Scientist: The target is a bacterial DUF2283 domain-containing protein: MKFTYDPEADAAYFRLSKTRPQAAVEVREGVILHVTEHDKIVGIEILDAKSRLPIPALMKSPVADGAHSH

The starting binder is a nanobody: AVQLQASGGGFVQPGGSLRLSCAASGFTSGIKAMGWFRQAPGKEREFVSAILWDSGFTYYADSVKGRFTISRDNSKNTVYLQMNSLRAEDTATYYCAASLLSTLRPGFYPYWGQGTQVTVSS

The predicted pose of the binder on its target:
């Protein structure tokens, strides 16, 4: 699992699989599931993320990917 | 093939306004997001605004909230970015992009326009 954060978009992404998503389902405002066949979840995109997630703690964790800002 | 044509850039004084347009051609009904990204010289490309097709929700970078408004026309082949209260830091090349996924991530946008220059200077 890899985590990235885009501070300009305020968007967090949890990559759960290297498999490319085939579709995305916004299950509620700002919560998007990236899926393949049979609703297998390969990624989770969280918008308005700084108000919903502990972004500083997630950026310090072993799952953080280095592509979080410009 | 899918093409995006961005237009409406120009030179403007601080506090001024511009309206950018992005027209899609060759597209199927598979577009799930369209948006605007910008890149200033010596900087990385950054998110500006997007609209997600299925929900109709719009999203904005914090640096542009309250000043920029994204909208789409009735045909849903064209999006607009109304830019008000422009500042020097808004100077950049503005790129329209489209995705087949509901996403704000630029890496999931396979379709990009050539860009239009916006310059804000006194």
């Amino acid at each position: 699992m890899k985590f990235t954060y885009d501070p300009e978009a305020d968007a967090a992404y949890f990559r759960l699989s290297k498999t490319r998503p085939q579709a995305a389902v916004e299950v509620r405002e700002g919560v998007i599931l990236h899926v393949t066949e049979h609703d297998k979840i390969v990624g989770i995109e969280i918008l308005d993320a700084k108000s919903r997630l502990p972004i500083p703690a997630l950026m310090k964790s072993p799952v953080a990917d280095g592509a979080h800002s410009h | 093939a899918v093409q995006l044509q961005a237009s409406g850039g120009g030179f403007v004084q601080p506090g001024g306004s511009l309206r950018l347009s992005c027209a899609a051609s060759g597209f199927t009904s598979g577009i799930k997001a369209m948006g605007w990204f910008r890149q200033a010289p010596g900087k990385e490309r950054e998110f500006v605004s997007a609209i997600l097709w299925d929900s109709g929700f719009t999203y904005y970078a914090d640096s542009v909230k309250g000043r920029f408004t994204i909208s789409r026309d009735n045909s849903k082949n064209t999006v607009y970015l109304q830019m008000n209260s422009l500042r020097a830091e808004d100077t950049a090349t503005y790129y329209c992009a489209a995705s087949l996924l509901s996403t704000l991530r630029p890496g999931f946008y396979p379709y990009w326009g050539q860009g239009t220059q916006v310059t804000v200077s006194s």

Numbering runs sequentially along each chain, without an antibody scheme. What does the site look like?

Colleague: The structures are computed, so every effect on binding is a prediction rather than a measurement. The binder's CDR3 loop lies against target strands carrying Y13, H34, E45 and L47. CDR2 meets the target's acidic E26 and E29, while the framework touches its E8 and A9 and forms a salt bridge with its helical K50.

Scientist: The first round is T103N in CDR3, where the threonine hydrogen-bonds to target E45. Is that favourable?

Colleague: No, it is predicted to be strongly unfavourable, and no reliable bound arrangement emerges. Asparagine can also donate a hydrogen bond, but its donor sits farther from the backbone, so the site may need the exact placement of threonine's hydroxyl.

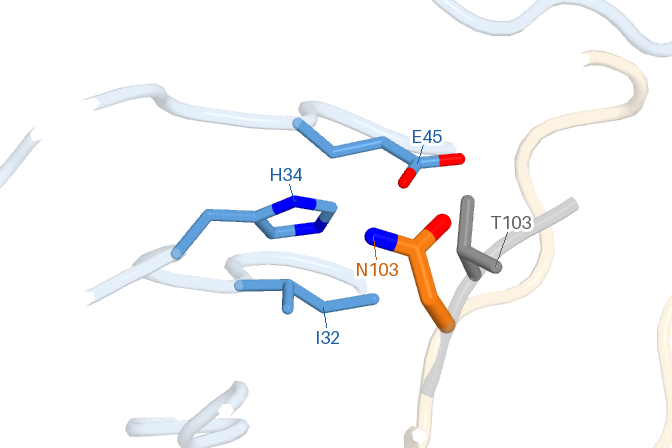
T103N overlaid on the earlier pose, with the old side chain gray, the new one orange, and target I32, H34 and E45 blue. Throughout, dashed lines are the polar contacts of just the one model drawn; only those that persist from model to model count as bonds in the text.

Scientist: Binder F108, also in CDR3, rests against target Y13, P21 and H34. Which way does F108D shift affinity?

Colleague: Sharply downward, in the prediction. The binder's position becomes uncertain. A short, charged aspartate probably cannot replace a broad phenyl ring against those three target rings.

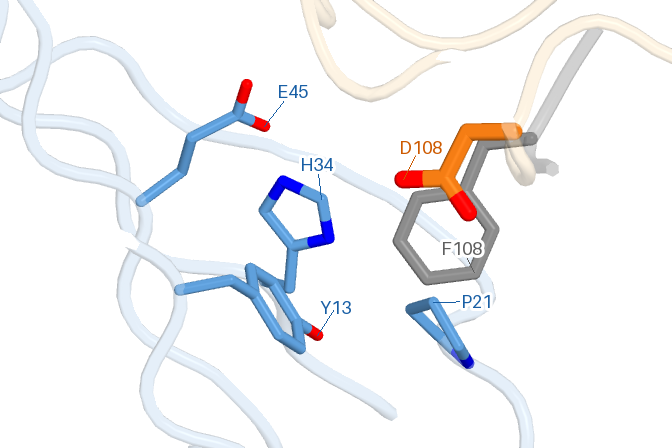
F108D overlaid on the earlier pose, with target Y13, P21, H34 and E45.

Scientist: Binder S55 in CDR2 hydrogen-bonds to target E26, and S102 in CDR3 grazes target A24, I32, H34 and E45. Briefly: S55K with S102Y, and binding?

Colleague: The pair badly impairs modelled binding, leaving no dependable pose. Lysine may fail to replace the serine's bond, or tyrosine may crowd the strands, but the effects cannot be separated.

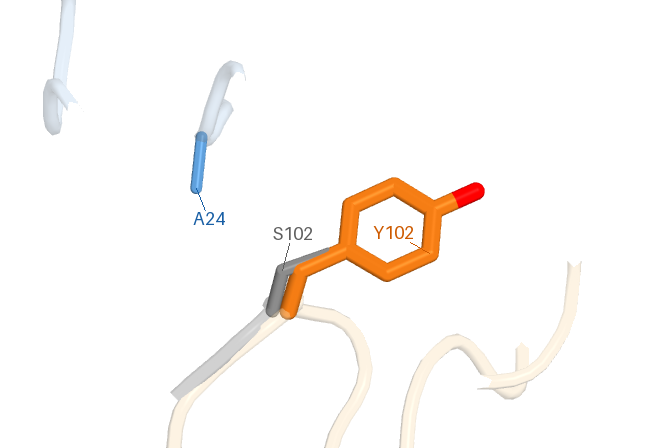
S102Y superimposed on the earlier pose, beside target A24.

Scientist: This round pairs S102V, at that same serine, with F57Y in CDR2, where phenylalanine lies against target E26 and E29. Is the variant worse than the start?

Colleague: Yes, it is predicted to be far worse. Both substitutions are modest, adding a hydroxyl or swapping in a small nonpolar branch, and there is no trustworthy complex to explain the loss. The start remains the working design.

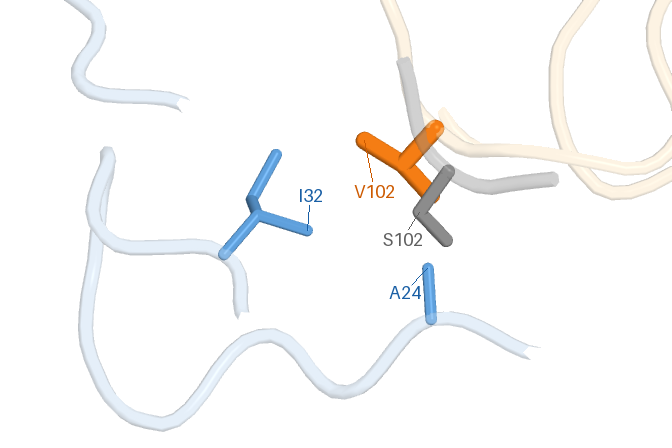
S102V superimposed on the earlier pose, with target A24 and I32.

Scientist: Binder P110 in CDR3 makes no lasting contact with the target. Is P110D neutral?

Colleague: No, the computed benefit is large, and it enters the working design. The aspartate forms a salt bridge with R20 in a target loop. Binder G107 gains a backbone hydrogen bond to that arginine and binder F108 packs against it, although binder Y59 loses its bond to the backbone of target G30. The charge pair plausibly holds the arginine where more of CDR3 can engage it.

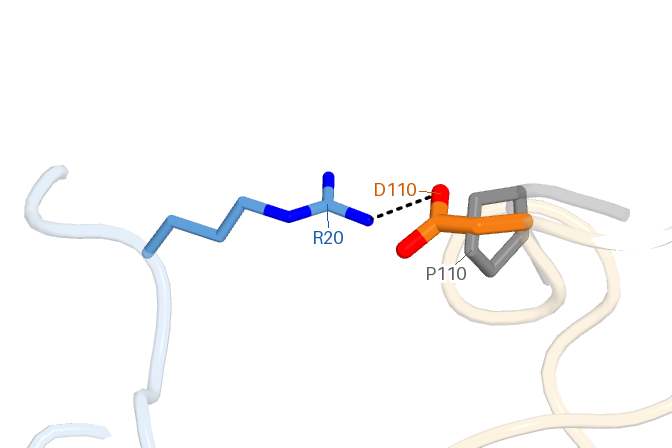
P110D with target R20.

Scientist: Could S55L, L104R and G107I together boost affinity? The serine bonds to target E26 and the glycine's backbone to target R20. The CDR3 leucine touches target A9 and L47, and its backbone bonds to target E45.

Colleague: No, they are expected to reduce it greatly, and no convincing pose remains. Arginine may put charge into a nonpolar contact, leucine cannot make the serine's bond, and isoleucine could strain the loop. Any of these might contribute.

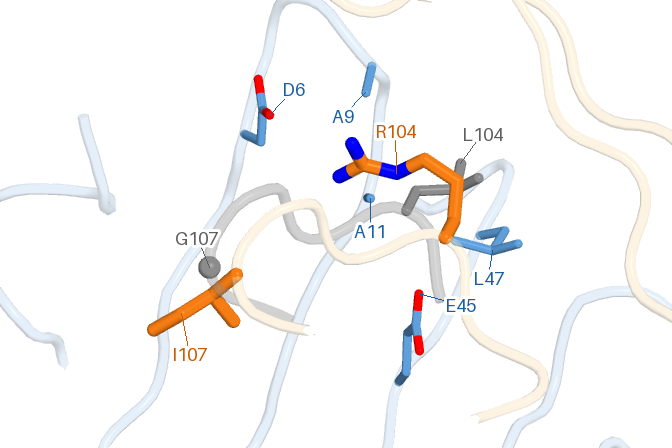
L104R and G107I with target D6, A9, A11, E45 and L47.

Scientist: Now F57L, Y59P and F108Y. In CDR2, F57 contacts target E29, and Y59 contacts target L47 and D48. Binder F108 meets target Y13, R20, P21 and H34. Is the combination favourable?

Colleague: It is predicted to be neutral and is not carried forward. The leucine and new tyrosine keep their predecessors' partners, while proline only brushes target L47. Binder S102 gains a backbone bond to target H34, and binder R105 loses its packing on target E45. Keeping an aromatic ring probably preserves the fit at 108, though gains and losses could be cancelling.

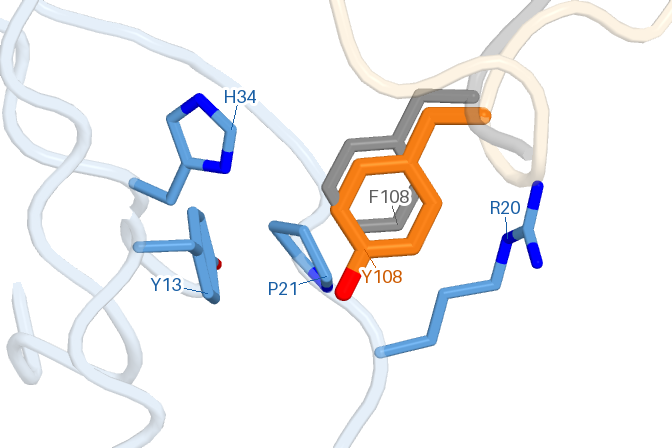
F108Y with target Y13, R20, P21 and H34.

Scientist: Take S102T, R105F and G107Q, all in CDR3. The serine only skims the target, the arginine lies against target Y13 and E45, and the glycine's backbone bonds to target R20. Which direction does affinity move?

Colleague: Upward, by prediction, and all three join the working design. Threonine packs against target I32, phenylalanine covers target D6, A11, A12, Y13 and E45, and glutamine keeps the backbone bond. Framework A61 and S63 now engage target E8, and binder L101 reaches target A24, while binder S55 and F108 let go of target E26 and R20 respectively. Fuller coverage of the strands may explain the gain, but no single substitution can take credit.

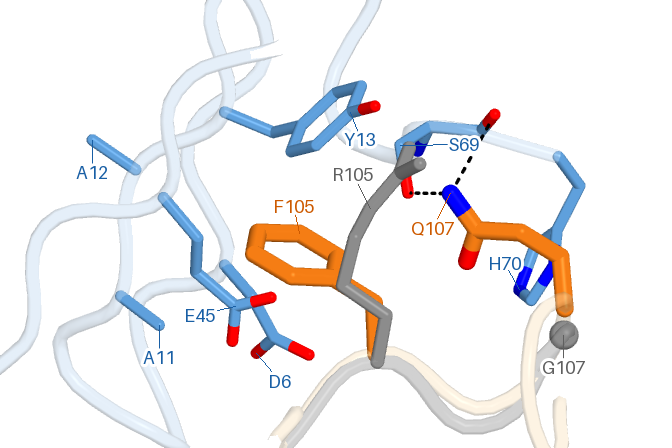
R105F and G107Q with target residues including D6, A11, A12, Y13 and E45.

Scientist: Binder F105 covers that strand patch, Q107 bonds through its backbone to target R20, and binder F108 touches target Y13, P21 and H34. In brief, what do F105R, Q107N and F108Y do to binding?

Colleague: They have little predicted effect, so the working design stays. Arginine packs only against target Y13, and the new framework contacts with target E8 disappear. However, asparagine keeps the backbone bond, tyrosine adds target R20, and binder L101 and T102 engage target H34. These gains may offset the narrower contact at 105.

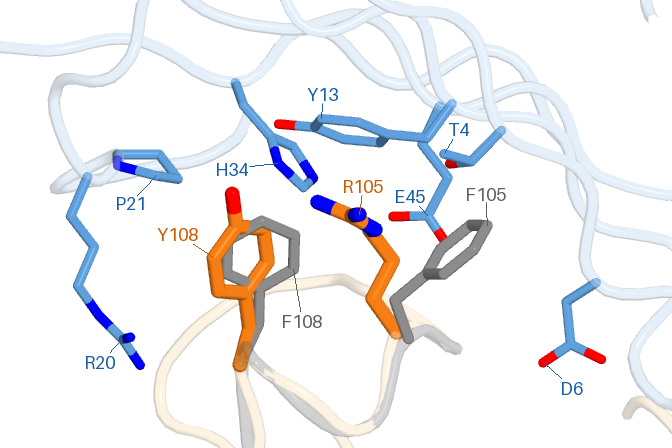
F105R and F108Y with target T4, D6, Y13, R20, P21, H34 and E45.

Scientist: Consider T102S, L104N and F105L. The threonine touches target I32, and the phenylalanine spans its strand patch. Binder L104 meets target A9, A11 and L47 and bonds through its backbone to target E45. Is this variant worse than the working design?

Colleague: Yes, far worse in the modelling, with no well-defined complex. A polar residue at 104 and smaller ones nearby probably strip away too much nonpolar packing, although the blame cannot be apportioned.

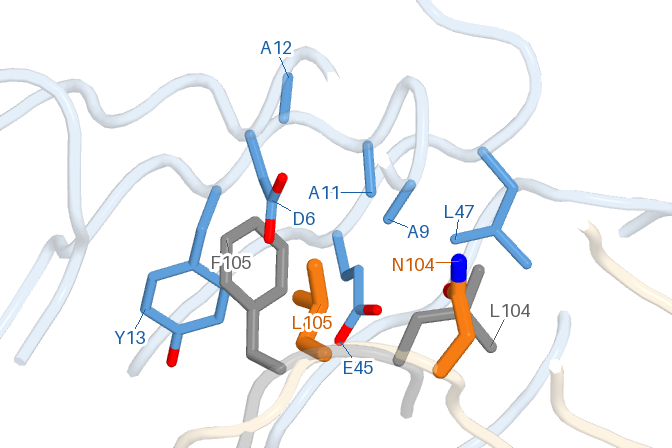
F105L and L104N overlaid on the earlier pose, with target residues including A9, A11, Y13 and L47.

Scientist: Is F108E neutral? It replaces the binder ring lying against target Y13, P21 and H34.

Colleague: No, it is predicted to be highly detrimental, and the binder cannot be placed reliably. Glutamate is longer than aspartate yet also fails, whereas tyrosine is tolerated in combinations. That suggests this patch wants a ring and disfavours an acid.

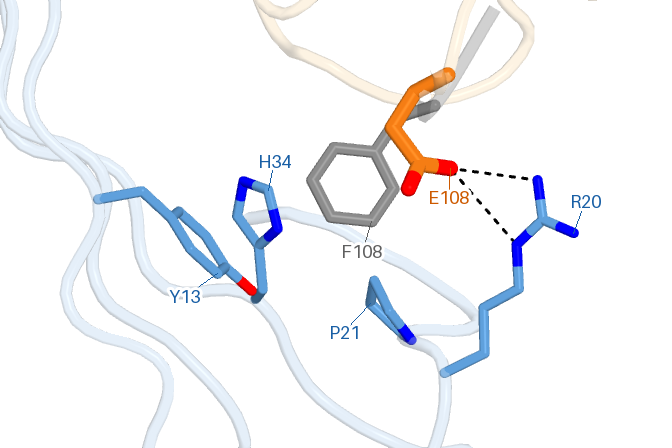
F108E with target Y13, R20, P21 and H34.

Scientist: Binder F105 contacts the target's acidic D6 and E45 as well as its A11, A12 and Y13. Could F105K boost binding?

Colleague: No, expected binding falls steeply, with no credible pose. Positive charge alone is an unlikely cause, since arginine is accommodated here. Phenylalanine and arginine both offer a flat group to lay against target Y13, and lysine may suffer for lacking one.

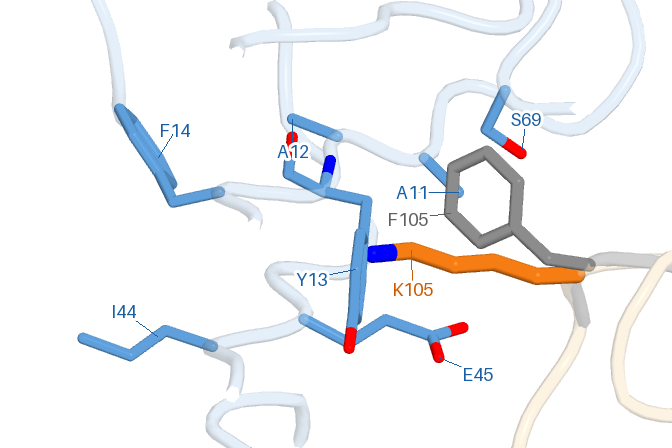
F105K superimposed on the earlier pose, with target residues including A11, A12, Y13 and E45.

Scientist: Binder L101 in CDR3 sits against target P21, A23 and A24. Is L101W a favourable substitution?

Colleague: No, it is computed to be very unfavourable, and the bound arrangement is left unresolved. Leucine appears to match these small nonpolar residues, while a rigid indole may be too bulky for the loop to seat.

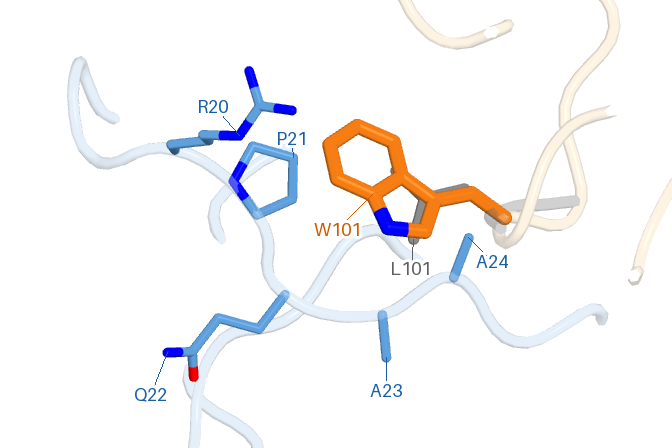
L101W with target R20, P21, Q22, A23 and A24.

Scientist: Binder Y59 leans on target L47, and binder F105 covers target D6, A11, A12, Y13 and E45. Where do Y59V and F105W send affinity?

Colleague: Far downward, the prediction says. Tryptophan keeps those partners and adds target T4 and Y5, and the framework gains backbone bonds to target E8. But valine hardly reaches target L47, and binder F47, L101 and L104 each lose some packing. The contacts do not clearly explain so large a drop, though the bigger ring might unsettle its neighbours.

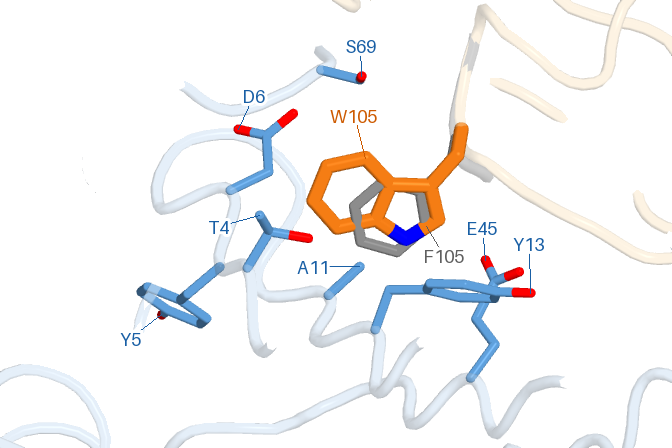
F105W with target residues including T4, Y5, D6, A11, Y13 and E45.

Scientist: In CDR2, L52 just grazes target L47, and binder F57 rests on target E29. Briefly: L52F with F57R, and binding?

Colleague: They improve predicted binding, and both enter the working design. Binder F52 packs against target I32 and L47, while the arginine forms salt bridges with target E26 and E29. Framework D62 and S63 gain backbone bonds to target E8, though binder F47, T102 and L104 shed some packing. Filling a nonpolar gap and complementing an acidic patch could both help, but neither is tested alone.

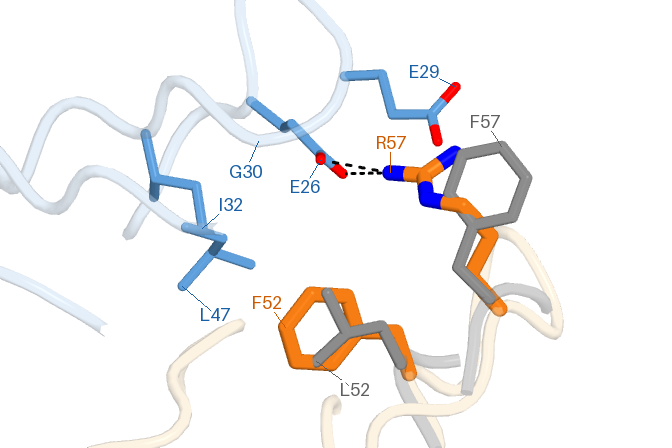
F57R and L52F with target E26, E29, G30, I32 and L47.

Scientist: Binder F52 now touches target I32 and L47, and binder T103 still hydrogen-bonds to target E45. Is F52Y with T103I neutral?

Colleague: No, the pair is predicted to be severely detrimental and is not kept. Tyrosine bonds to target E45 but leaves target I32. Isoleucine packs against target Y13, H34 and E45 without the threonine's hydrogen bond, and binder Q107 loses its bond to target R20. Together with T103N, this suggests the threonine hydroxyl matters, although F52Y may share the blame.

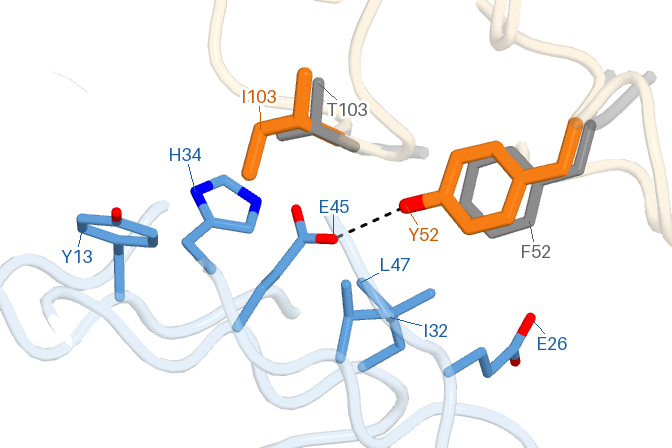
F52Y and T103I with target Y13, E26, I32, H34, E45 and L47.

Scientist: Which design ranks best overall?

Colleague: The one carrying L52F, F57R, S102T, R105F, G107Q and P110D. It has a confidently modelled interface and is predicted to bind far better than the start. Its sequence is: AVQLQASGGGFVQPGGSLRLSCAASGFTSGIKAMGWFRQAPGKEREFVSAIFWDSGRTYYADSVKGRFTISRDNSKNTVYLQMNSLRAEDTATYYCAASLLTTLFPQFYDYWGQGTQVTVSS

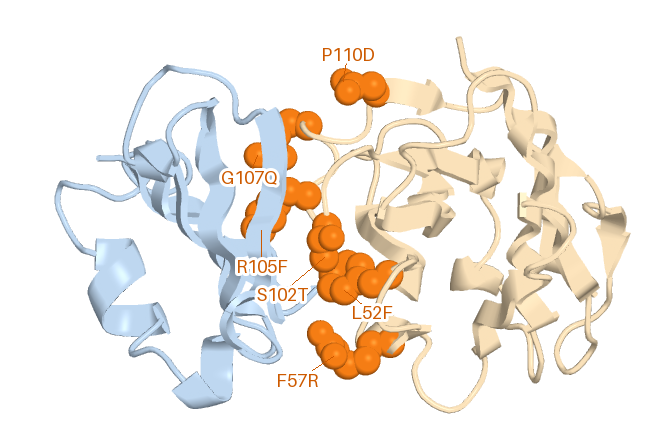
The whole final complex, with the target pale blue, the binder pale orange and side chains that differ from the start as orange spheres.

Scientist: So what does this target want from a binder?

Colleague: The predictions favour close packing on its strands, flanked by complementary charges. On the binder, that means leucines at 101 and 104, threonine at 103 to bond with target E45, a flat side chain such as phenylalanine at 105, and an aromatic ring at 108. Aspartate at 110, facing target R20, is the only improvement shown by a lone substitution. Binder F52 against target I32 and L47, and binder R57 against target E26 and E29, are favoured as a pair, while the framework holds target E8 and K50.

The predictions argue against acids at binder position 108, lysine at 105, tryptophan at 101 and replacing the threonine at 103. Polar or charged residues at 104 and tryptophan at 105 also look risky, though that evidence comes only from combinations. Matching each patch in size and chemistry appears to matter more than touching additional residues.